# Minibinder variants against a Micromonosporaceae CBM-cenC domain-containing protein

Target sequence: MKAFITTTLVAALLLSPGSAPADQPAADPSCTGQIHPNPGFERGTDGWEAGPRIVVLGDTTRPARTGRAYATFGGLDVTRSDLLRTTVTVPANCDLTVRFWVRTITTETSRGDYLNVGLAVTGIPPKTRFSLAFDGGPEWRQYSMSTGIAATERIATVSFFASETAGNGATAFDVDNVTFRLS

Starting binder sequence: NREEGERILEELRRVAAEIIANPTRESAQRFQQLIAALARAAKGEQADELNLEVFDLVEEAYDALERQ

Modelled complex:
Amino acid sequence: MKAFITTTLVAALLLSPGSAPADQPAADPSCTGQIHPNPGFERGTDGWEAGPRIVVLGDTTRPARTGRAYATFGGLDVTRSDLLRTTVTVPANCDLTVRFWVRTITTETSRGDYLNVGLAVTGIPPKTRFSLAFDGGPEWRQYSMSTGIAATERIATVSFFASETAGNGATAFDVDNVTFRLS
Amino acid sequence: NREEGERILEELRRVAAEIIANPTRESAQRFQQLIAALARAAKGEQADELNLEVFDLVEEAYDALERQ
């Protein structure tokens, strides 16, 4: 029984976060534009902290929403969990809207399989969070969450945490086009 | 069963607090084991009730591990 989230946690202990703080200024001081470098996973896991095998290529049977790649969680009838995370800097006086699309593919009516989605902003409790279950449907559906505006620059963290349970069938959650727009 | 799920959740909270205070490989591995055990023990309504709390604990533990 492998727990991908715990493996990812242990791996994080072994990896140094040794990068100096980013020194580039905001490209545009007005609150506009999509600011994540890899919203559709077309650059693999660049810009994402991902467990193994989460970012995959689509095919004609199970295509990405756009482009070639998407993130996939679960879909195996085993007990495991997976985490996909990213951070972005939200400039002072801007709102950040995170939009993403989810496709849910399931073979059974399962209550033990979830995709949890969260947005946390440094210094601003409570977190925005919600859960999706097996009943989301096989069509891509759009979801949205936002940070609100603050007078200071903040760090926003977006997390996708999937858990699934063996013996209740398989539910896969596919995620694509995770965009981060200032306004 | 519900009692078993609640017991595992209590231990998960305790281990998350240990990770937050002083992360180690051992506590991270124990945390992983408890998540798997809770997924097996908490079914139906209990799984629904606990899911977001588990997510919060995972996020807090991960944040502490990254600060290492």

All structures and outcomes here come from computation, and none has been measured in an experiment.

## The middle of helix 3 and the helix 2 flank

The first candidate is F55Q+V58E, in binder helix 3. F55 lies across the target's N116, V117, G118, R129, S159 and F161, and V58 also rests on F161. Next to the starting design, this variant is predicted to bind far worse. It cannot be placed reliably on the target, probably because two polar side chains replace a hydrophobic pair that covers the target's strands.

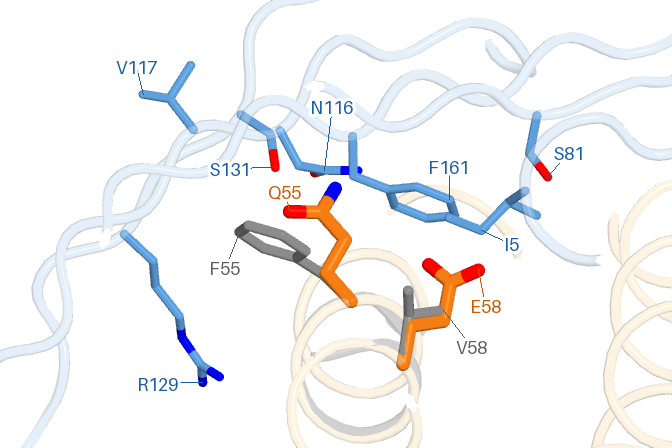
F55Q+V58E on the earlier pose near target N116, R129 and F161, with old side chains gray, new ones orange and target residues blue. Only one of the repeated predictions is pictured each time, with dashes for its possible hydrogen bonds; only those that persist from model to model count as bonds in the text.

Q29N+A61I changes a helix 2 glutamine that grazes target T6 and a helix 3 alanine with no stable contact. Modelled affinity rises sharply over the start, and both mutations are carried forward. Neither new residue holds a contact, but binder Q32 now meets target R80 and hydrogen bonds to the backbone of S81, while hydrogen bonds to target T165 and S131 disappear. These contacts do not clearly explain the gain, and neither mutation can be credited alone.

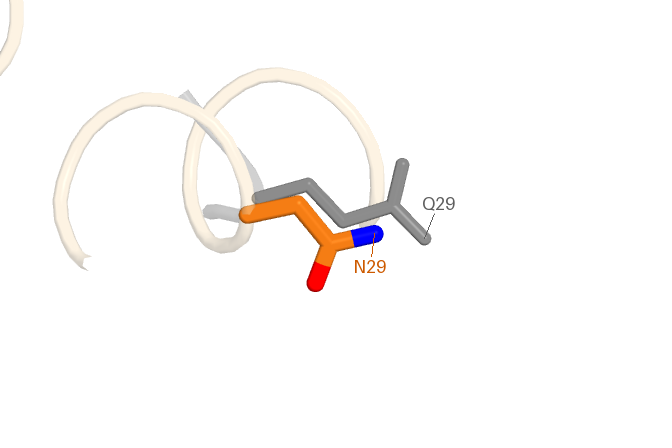
Q29N, with the old binder laid onto the new pose and no target residue near enough to draw.

P23Y+N51G replaces a loop proline with no lasting contact and a helix 3 asparagine that leans on target Y114 and hydrogen bonds to N116. With these mutations, the binder is expected to bind much less strongly than the best design so far. No dependable pose emerges. Glycine removes the asparagine's contacting side chain and may loosen the helix, though losing the proline could also matter.

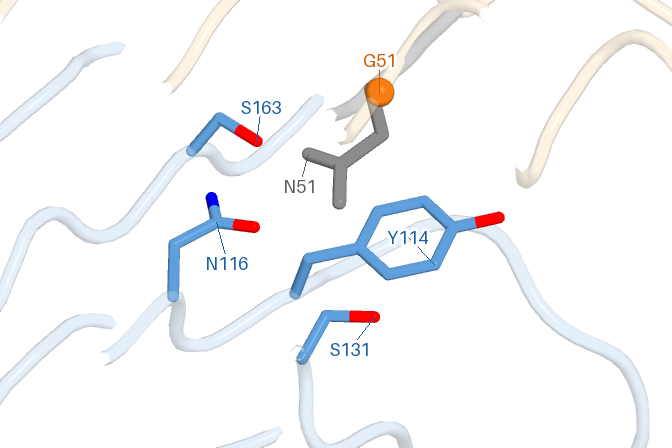
N51G on the earlier pose, beside target Y114, N116, S131 and S163.

A28L enlarges a helix 2 alanine that has no consistent partner on the target. Introducing it increases predicted affinity, and this candidate becomes the best design so far. L28 settles against V10 and L13 on a target helix, and binder Y62 regains a hydrogen bond to target E49. Leucine probably reaches a hydrophobic patch that alanine is too short to cover.

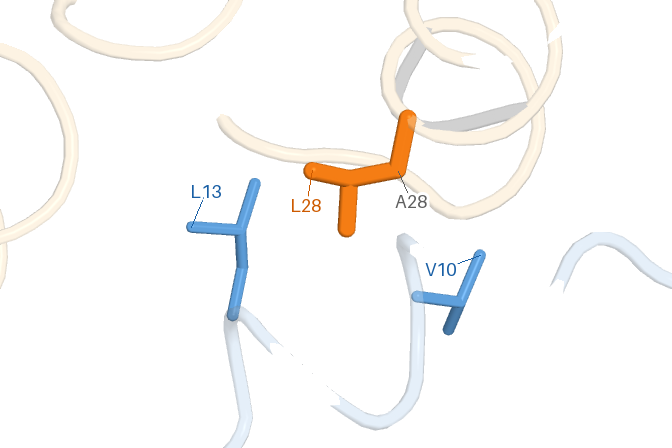
A28L beside target V10 and L13, with the old binder laid onto the new pose.

## Helix 3 across the target's strands

D56W replaces a helix 3 aspartate that forms salt bridges with target K127 and R129. Compared with the best design so far, the variant binds far worse in the prediction and has no trustworthy pose. The likely cause is that a bulky, neutral ring cannot pair with those positive charges and may crowd them.

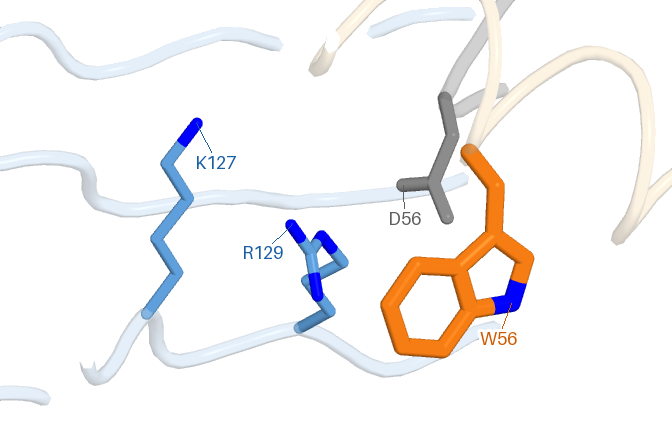
D56W beside target K127 and R129.

F55S changes only the ring that spans the target's strands from N116 to F161. Computed affinity falls far below that of the best design so far, and the binding position becomes uncertain. This single mutation shows that F55 matters in its own right, presumably because it buries a broad surface that serine cannot.

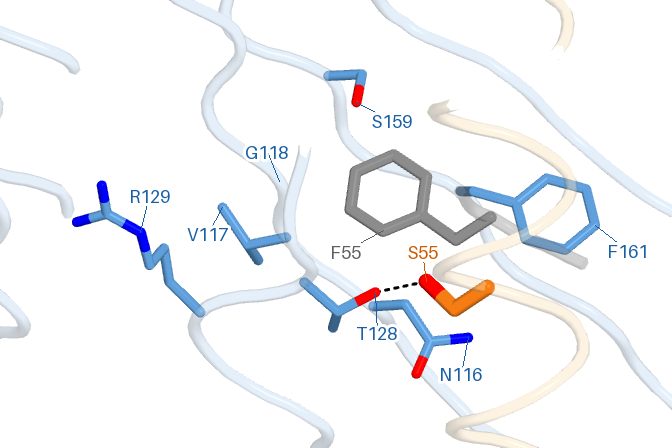
F55S among target N116, V117, G118, R129, S159 and F161.

D56E+E59V alters the binder's partner for target K127 and R129, along with a glutamate that pairs with target R85 and hydrogen bonds to S159. So mutated, the binder is expected to bind much less strongly. E56 keeps the R129 salt bridge but not the one to K127, V59 only skims the surface, and binder Q32 loses its packing on target T79 and R80 and its bond to the S81 backbone. Weaker charge pairing is a plausible cause, though the mutations cannot be separated.

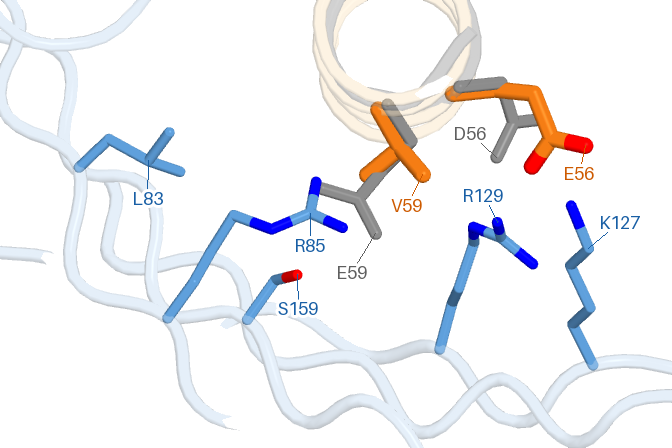
D56E+E59V near target R85, K127, R129 and S159.

In A36M+V58R, the helix 2 alanine just brushes target T79 and T165, and the valine sits on target F161. Introducing the pair greatly decreases predicted affinity. M36 contacts T79, and R58 stays on F161 while hydrogen bonding to target S81, but the binder shifts and its Q32 loses its hold on the target's T79–S81 stretch. The longer side chains may gain their contacts by displacing better ones.

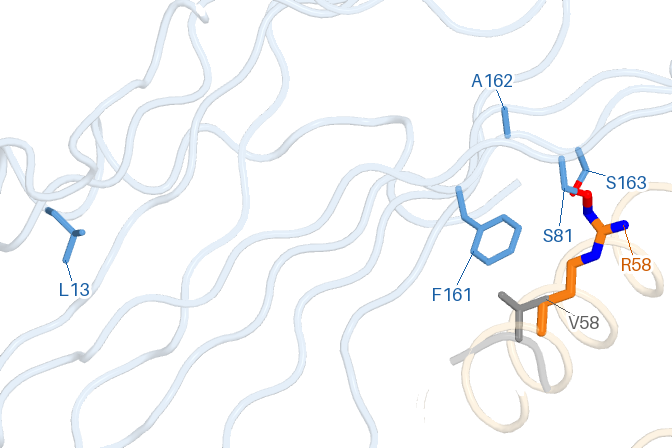
V58R near target S81, F161 and S163.

L28F+D56W puts aromatic rings in place of the leucine on target V10 and L13 and the aspartate between target K127 and R129. Next to the best design so far, this candidate is modelled to bind far worse. Its pose is too uncertain to assign contacts. D56W does the same alone, so little can be inferred about phenylalanine at binder position 28.

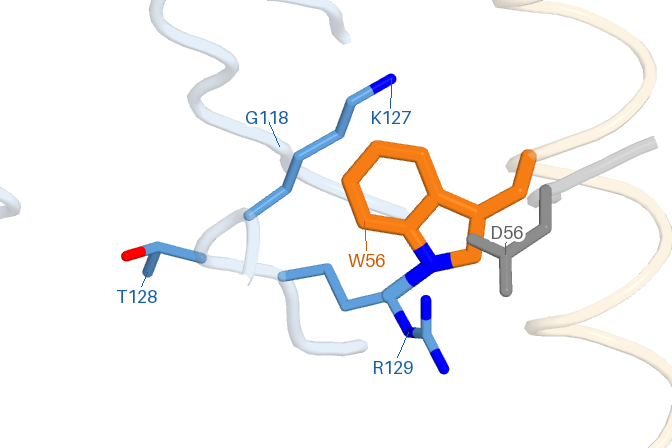
D56W near target G118, K127, T128 and R129.

F55V+V58Y changes both binder residues that share target F161, in effect moving the aromatic ring one turn along helix 3. Predicted affinity drops steeply, and no convincing complex forms. Having a ring and a valine somewhere on this face appears insufficient: valine probably underfills the site at 55, and tyrosine may be too large at 58.

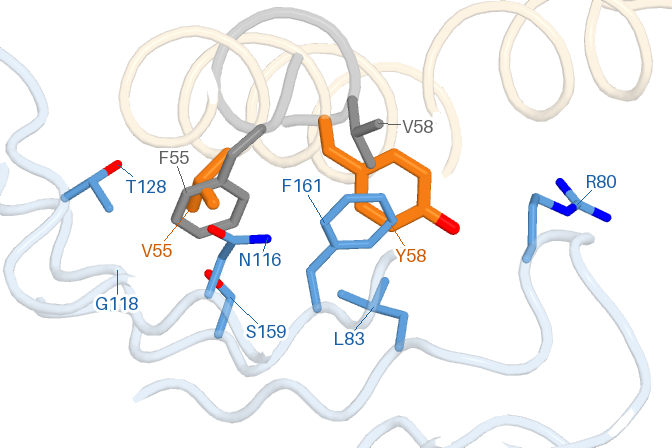
F55V+V58Y near target L83, N116, G118, S159 and F161.

## The ends of helix 3

A47D+Y62E adds an acid toward each end of the helix. A47 lightly touches target Y114, while Y62 lies against target L15, L83 and R85 and hydrogen bonds to E49. With this pair, the binder is predicted to bind much less strongly. D47 contacts Y114, E62 retains only L83, and the pose shifts, loosening binder Q32 even as binder E66 pairs with R85. Losing the tyrosine's broad packing probably contributes, although A47D may share the responsibility.

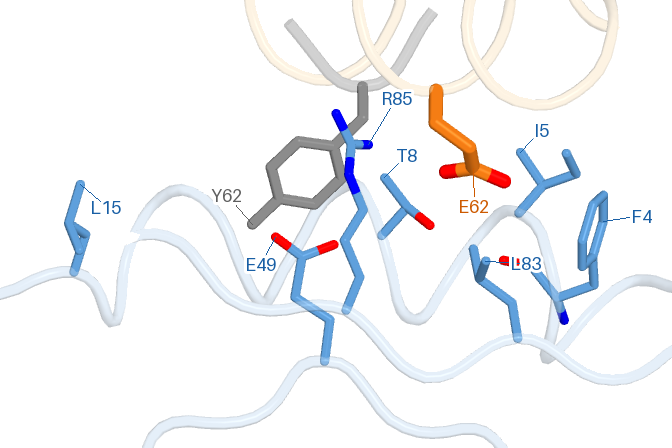
Y62E near target L15, E49, L83 and R85.

L28S+A47L shrinks the leucine on target V10 and L13 and enlarges the alanine at the edge of target Y114. Introducing both leaves computed affinity about unchanged, and neither is carried forward. S28 makes no lasting contact, L47 rests on target R111 and Y114, and the shifted pose breaks the salt bridge from binder E59 to target R85. New packing at one edge may offset the losses elsewhere.

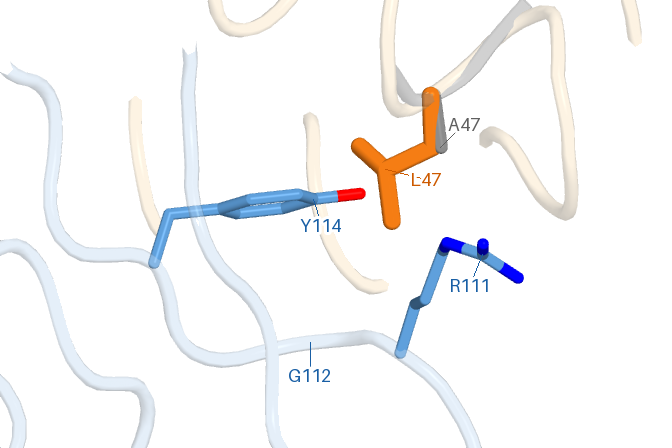
A47L beside target R111, G112 and Y114.

## Helix 2 near target S81

N29H+I35V changes an asparagine with no regular contact and an isoleucine that only grazes target S81 and S163. Against the best design so far, the variant is predicted to bind far worse. H29 finds no partner and V35 just reaches S163. Binder E66 gains a salt bridge to target R85, but binder Q32 loses contacts along target T79–S81, which suggests an indirect effect on how helix 2 sits.

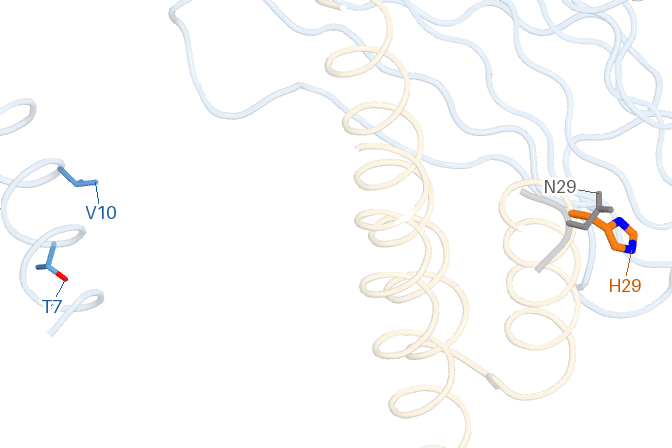
N29H near target T7 and V10.

I35M changes that lightly contacting isoleucine alone. Modelled affinity decreases relative to the best design so far. M35 reaches target F161, while binder Q32 gives up target T79 and the bond to the S81 backbone. Isoleucine's size and branched shape may support Q32 in a way that is worth more than the added contact.

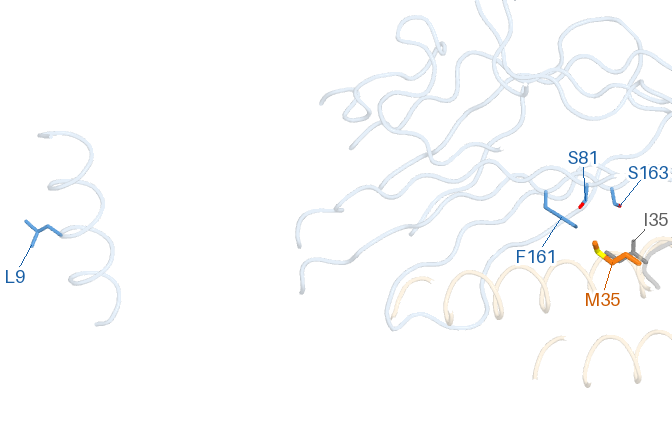
I35M among target L9, S81, F161 and S163.

## Around target R129 and R85

L52F enlarges a helix 3 leucine that lies on target R129 and F130. With this mutation, the binder is expected to bind much less strongly. F52 touches the same residues, but binder F55 and D56 no longer pack against R129, and binder Q32 leaves target T79. The ring seems to disturb the fit of its neighbours around the arginine.

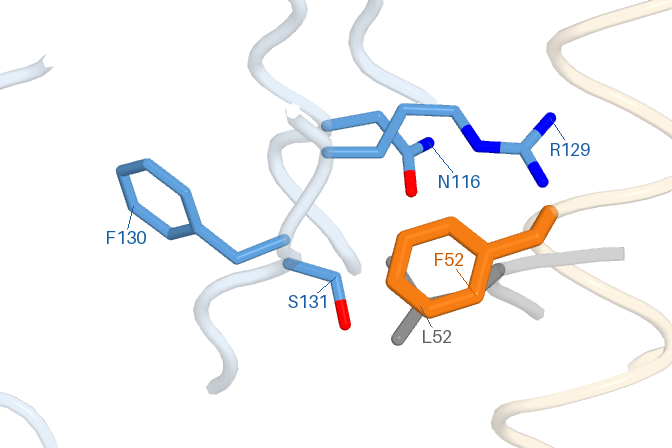
L52F beside target N116, R129, F130 and S131.

L52F+E59L combines that mutation with removal of the acid that engages target R85 and S159. Introducing the two greatly lowers predicted affinity. F52 now lies on target T128 and S131, and L59 on target P126 and K127. Binder D56 loses its packing on R129, and binder E66 picks up R85. L52F is damaging alone, so the effect of E59L is unclear, but it offers no rescue.

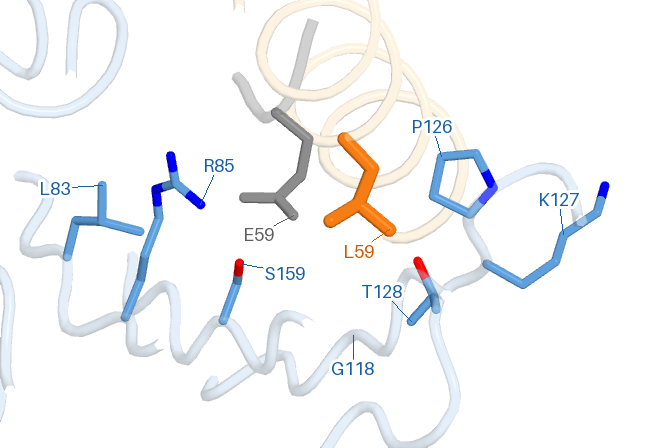
E59L with target R85, P126, K127 and S159.

## The edges of the interface

D48G+Y62D removes an aspartate that pairs with target R111 and hydrogen bonds to Y114, plus the tyrosine that meets target L15, E49, L83 and R85. Next to the best design so far, the variant is computed to bind worse. G48 scarcely reaches Y114. D62 keeps L83 and forms a salt bridge with R85, but sits near the like charge of E49. The pose shifts, bringing binder R40 onto target T165 and binder V58 onto L83, which may partly cushion the losses.

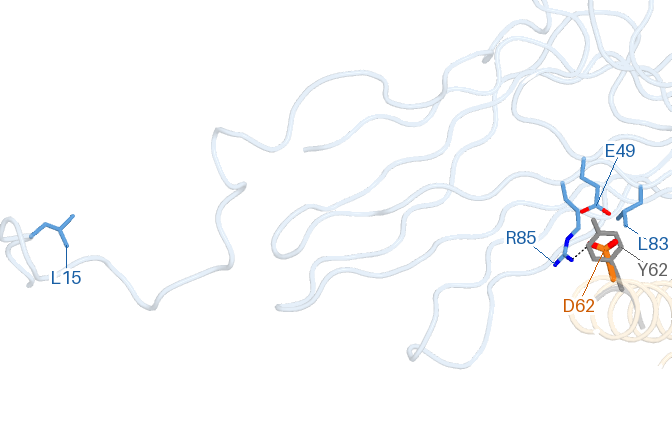
Y62D among target L15, E49, L83 and R85.

F31V shortens a helix 2 residue that rests on target L9. Predicted affinity falls far below that of the best design so far. V31 makes no stable contact and the binder moves, its Q32 slipping from target T79–S81 as its E66 pairs with target R85. The ring probably helps seat helix 2 against the target.

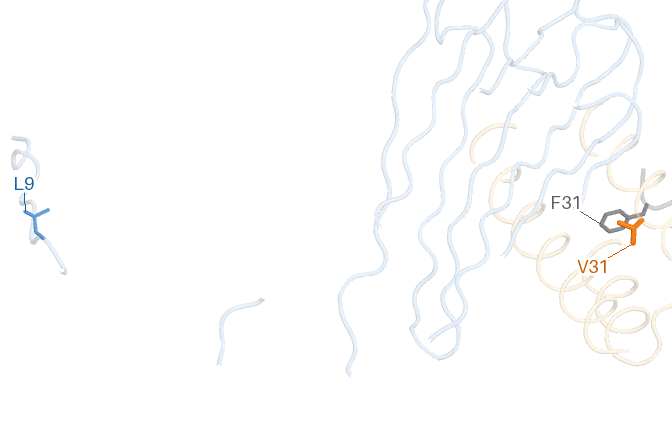
F31V beside target L9.

## The whole interface

The best design overall carries Q29N+A61I+A28L. It has a confidently modelled interface and is predicted to bind far better than the start.

Its sequence is: NREEGERILEELRRVAAEIIANPTRESLNRFQQLIAALARAAKGEQADELNLEVFDLVEEIYDALERQ

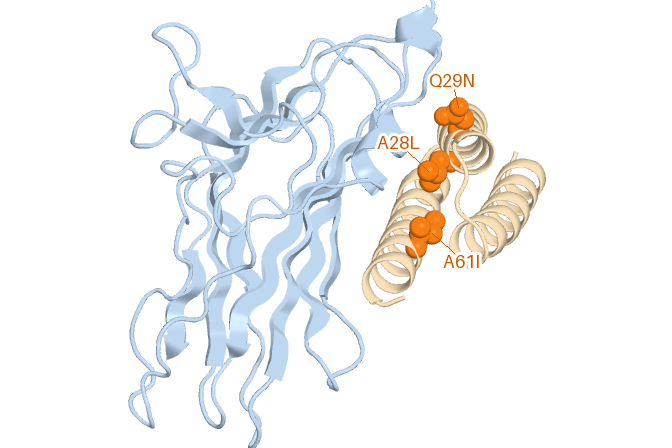
The final complex, with the target pale blue, the binder pale orange and the side chains that differ from the start as orange spheres.

The predictions favor a closely fitted hydrophobic centre on binder helix 3: phenylalanine at 55 over the target's strands, a compact valine at 58 on target F161, and leucine at 52 against target R129 and F130. Around it they favor acids facing the target's basic residues, with binder D48 at R111, D56 at K127 and R129, and E59 and D63 at R85. Binder N51 and Y62 combine packing with hydrogen bonds to target N116 and E49, respectively. Among these positions, the evidence is clearest for 52, 55 and 56, where single mutations isolate the effect.

Along the target's helix, the predictions favor hydrophobic side chains long enough to reach it. In the final model, binder L28 covers target V10 and L13, binder F31 meets L9, and binder I61 also reaches L13. Binder Q32 holds the target's T79–S81 stretch, apparently helped by I35, and that hold weakens in many of the poorer candidates.

The predictions argue against shrinking binder F31 or F55, putting bulky rings at 52 or 56, and stripping out the paired acids. A new contact is unlikely to help if it comes at the cost of the packing around target R129 or the hold on T79–S81.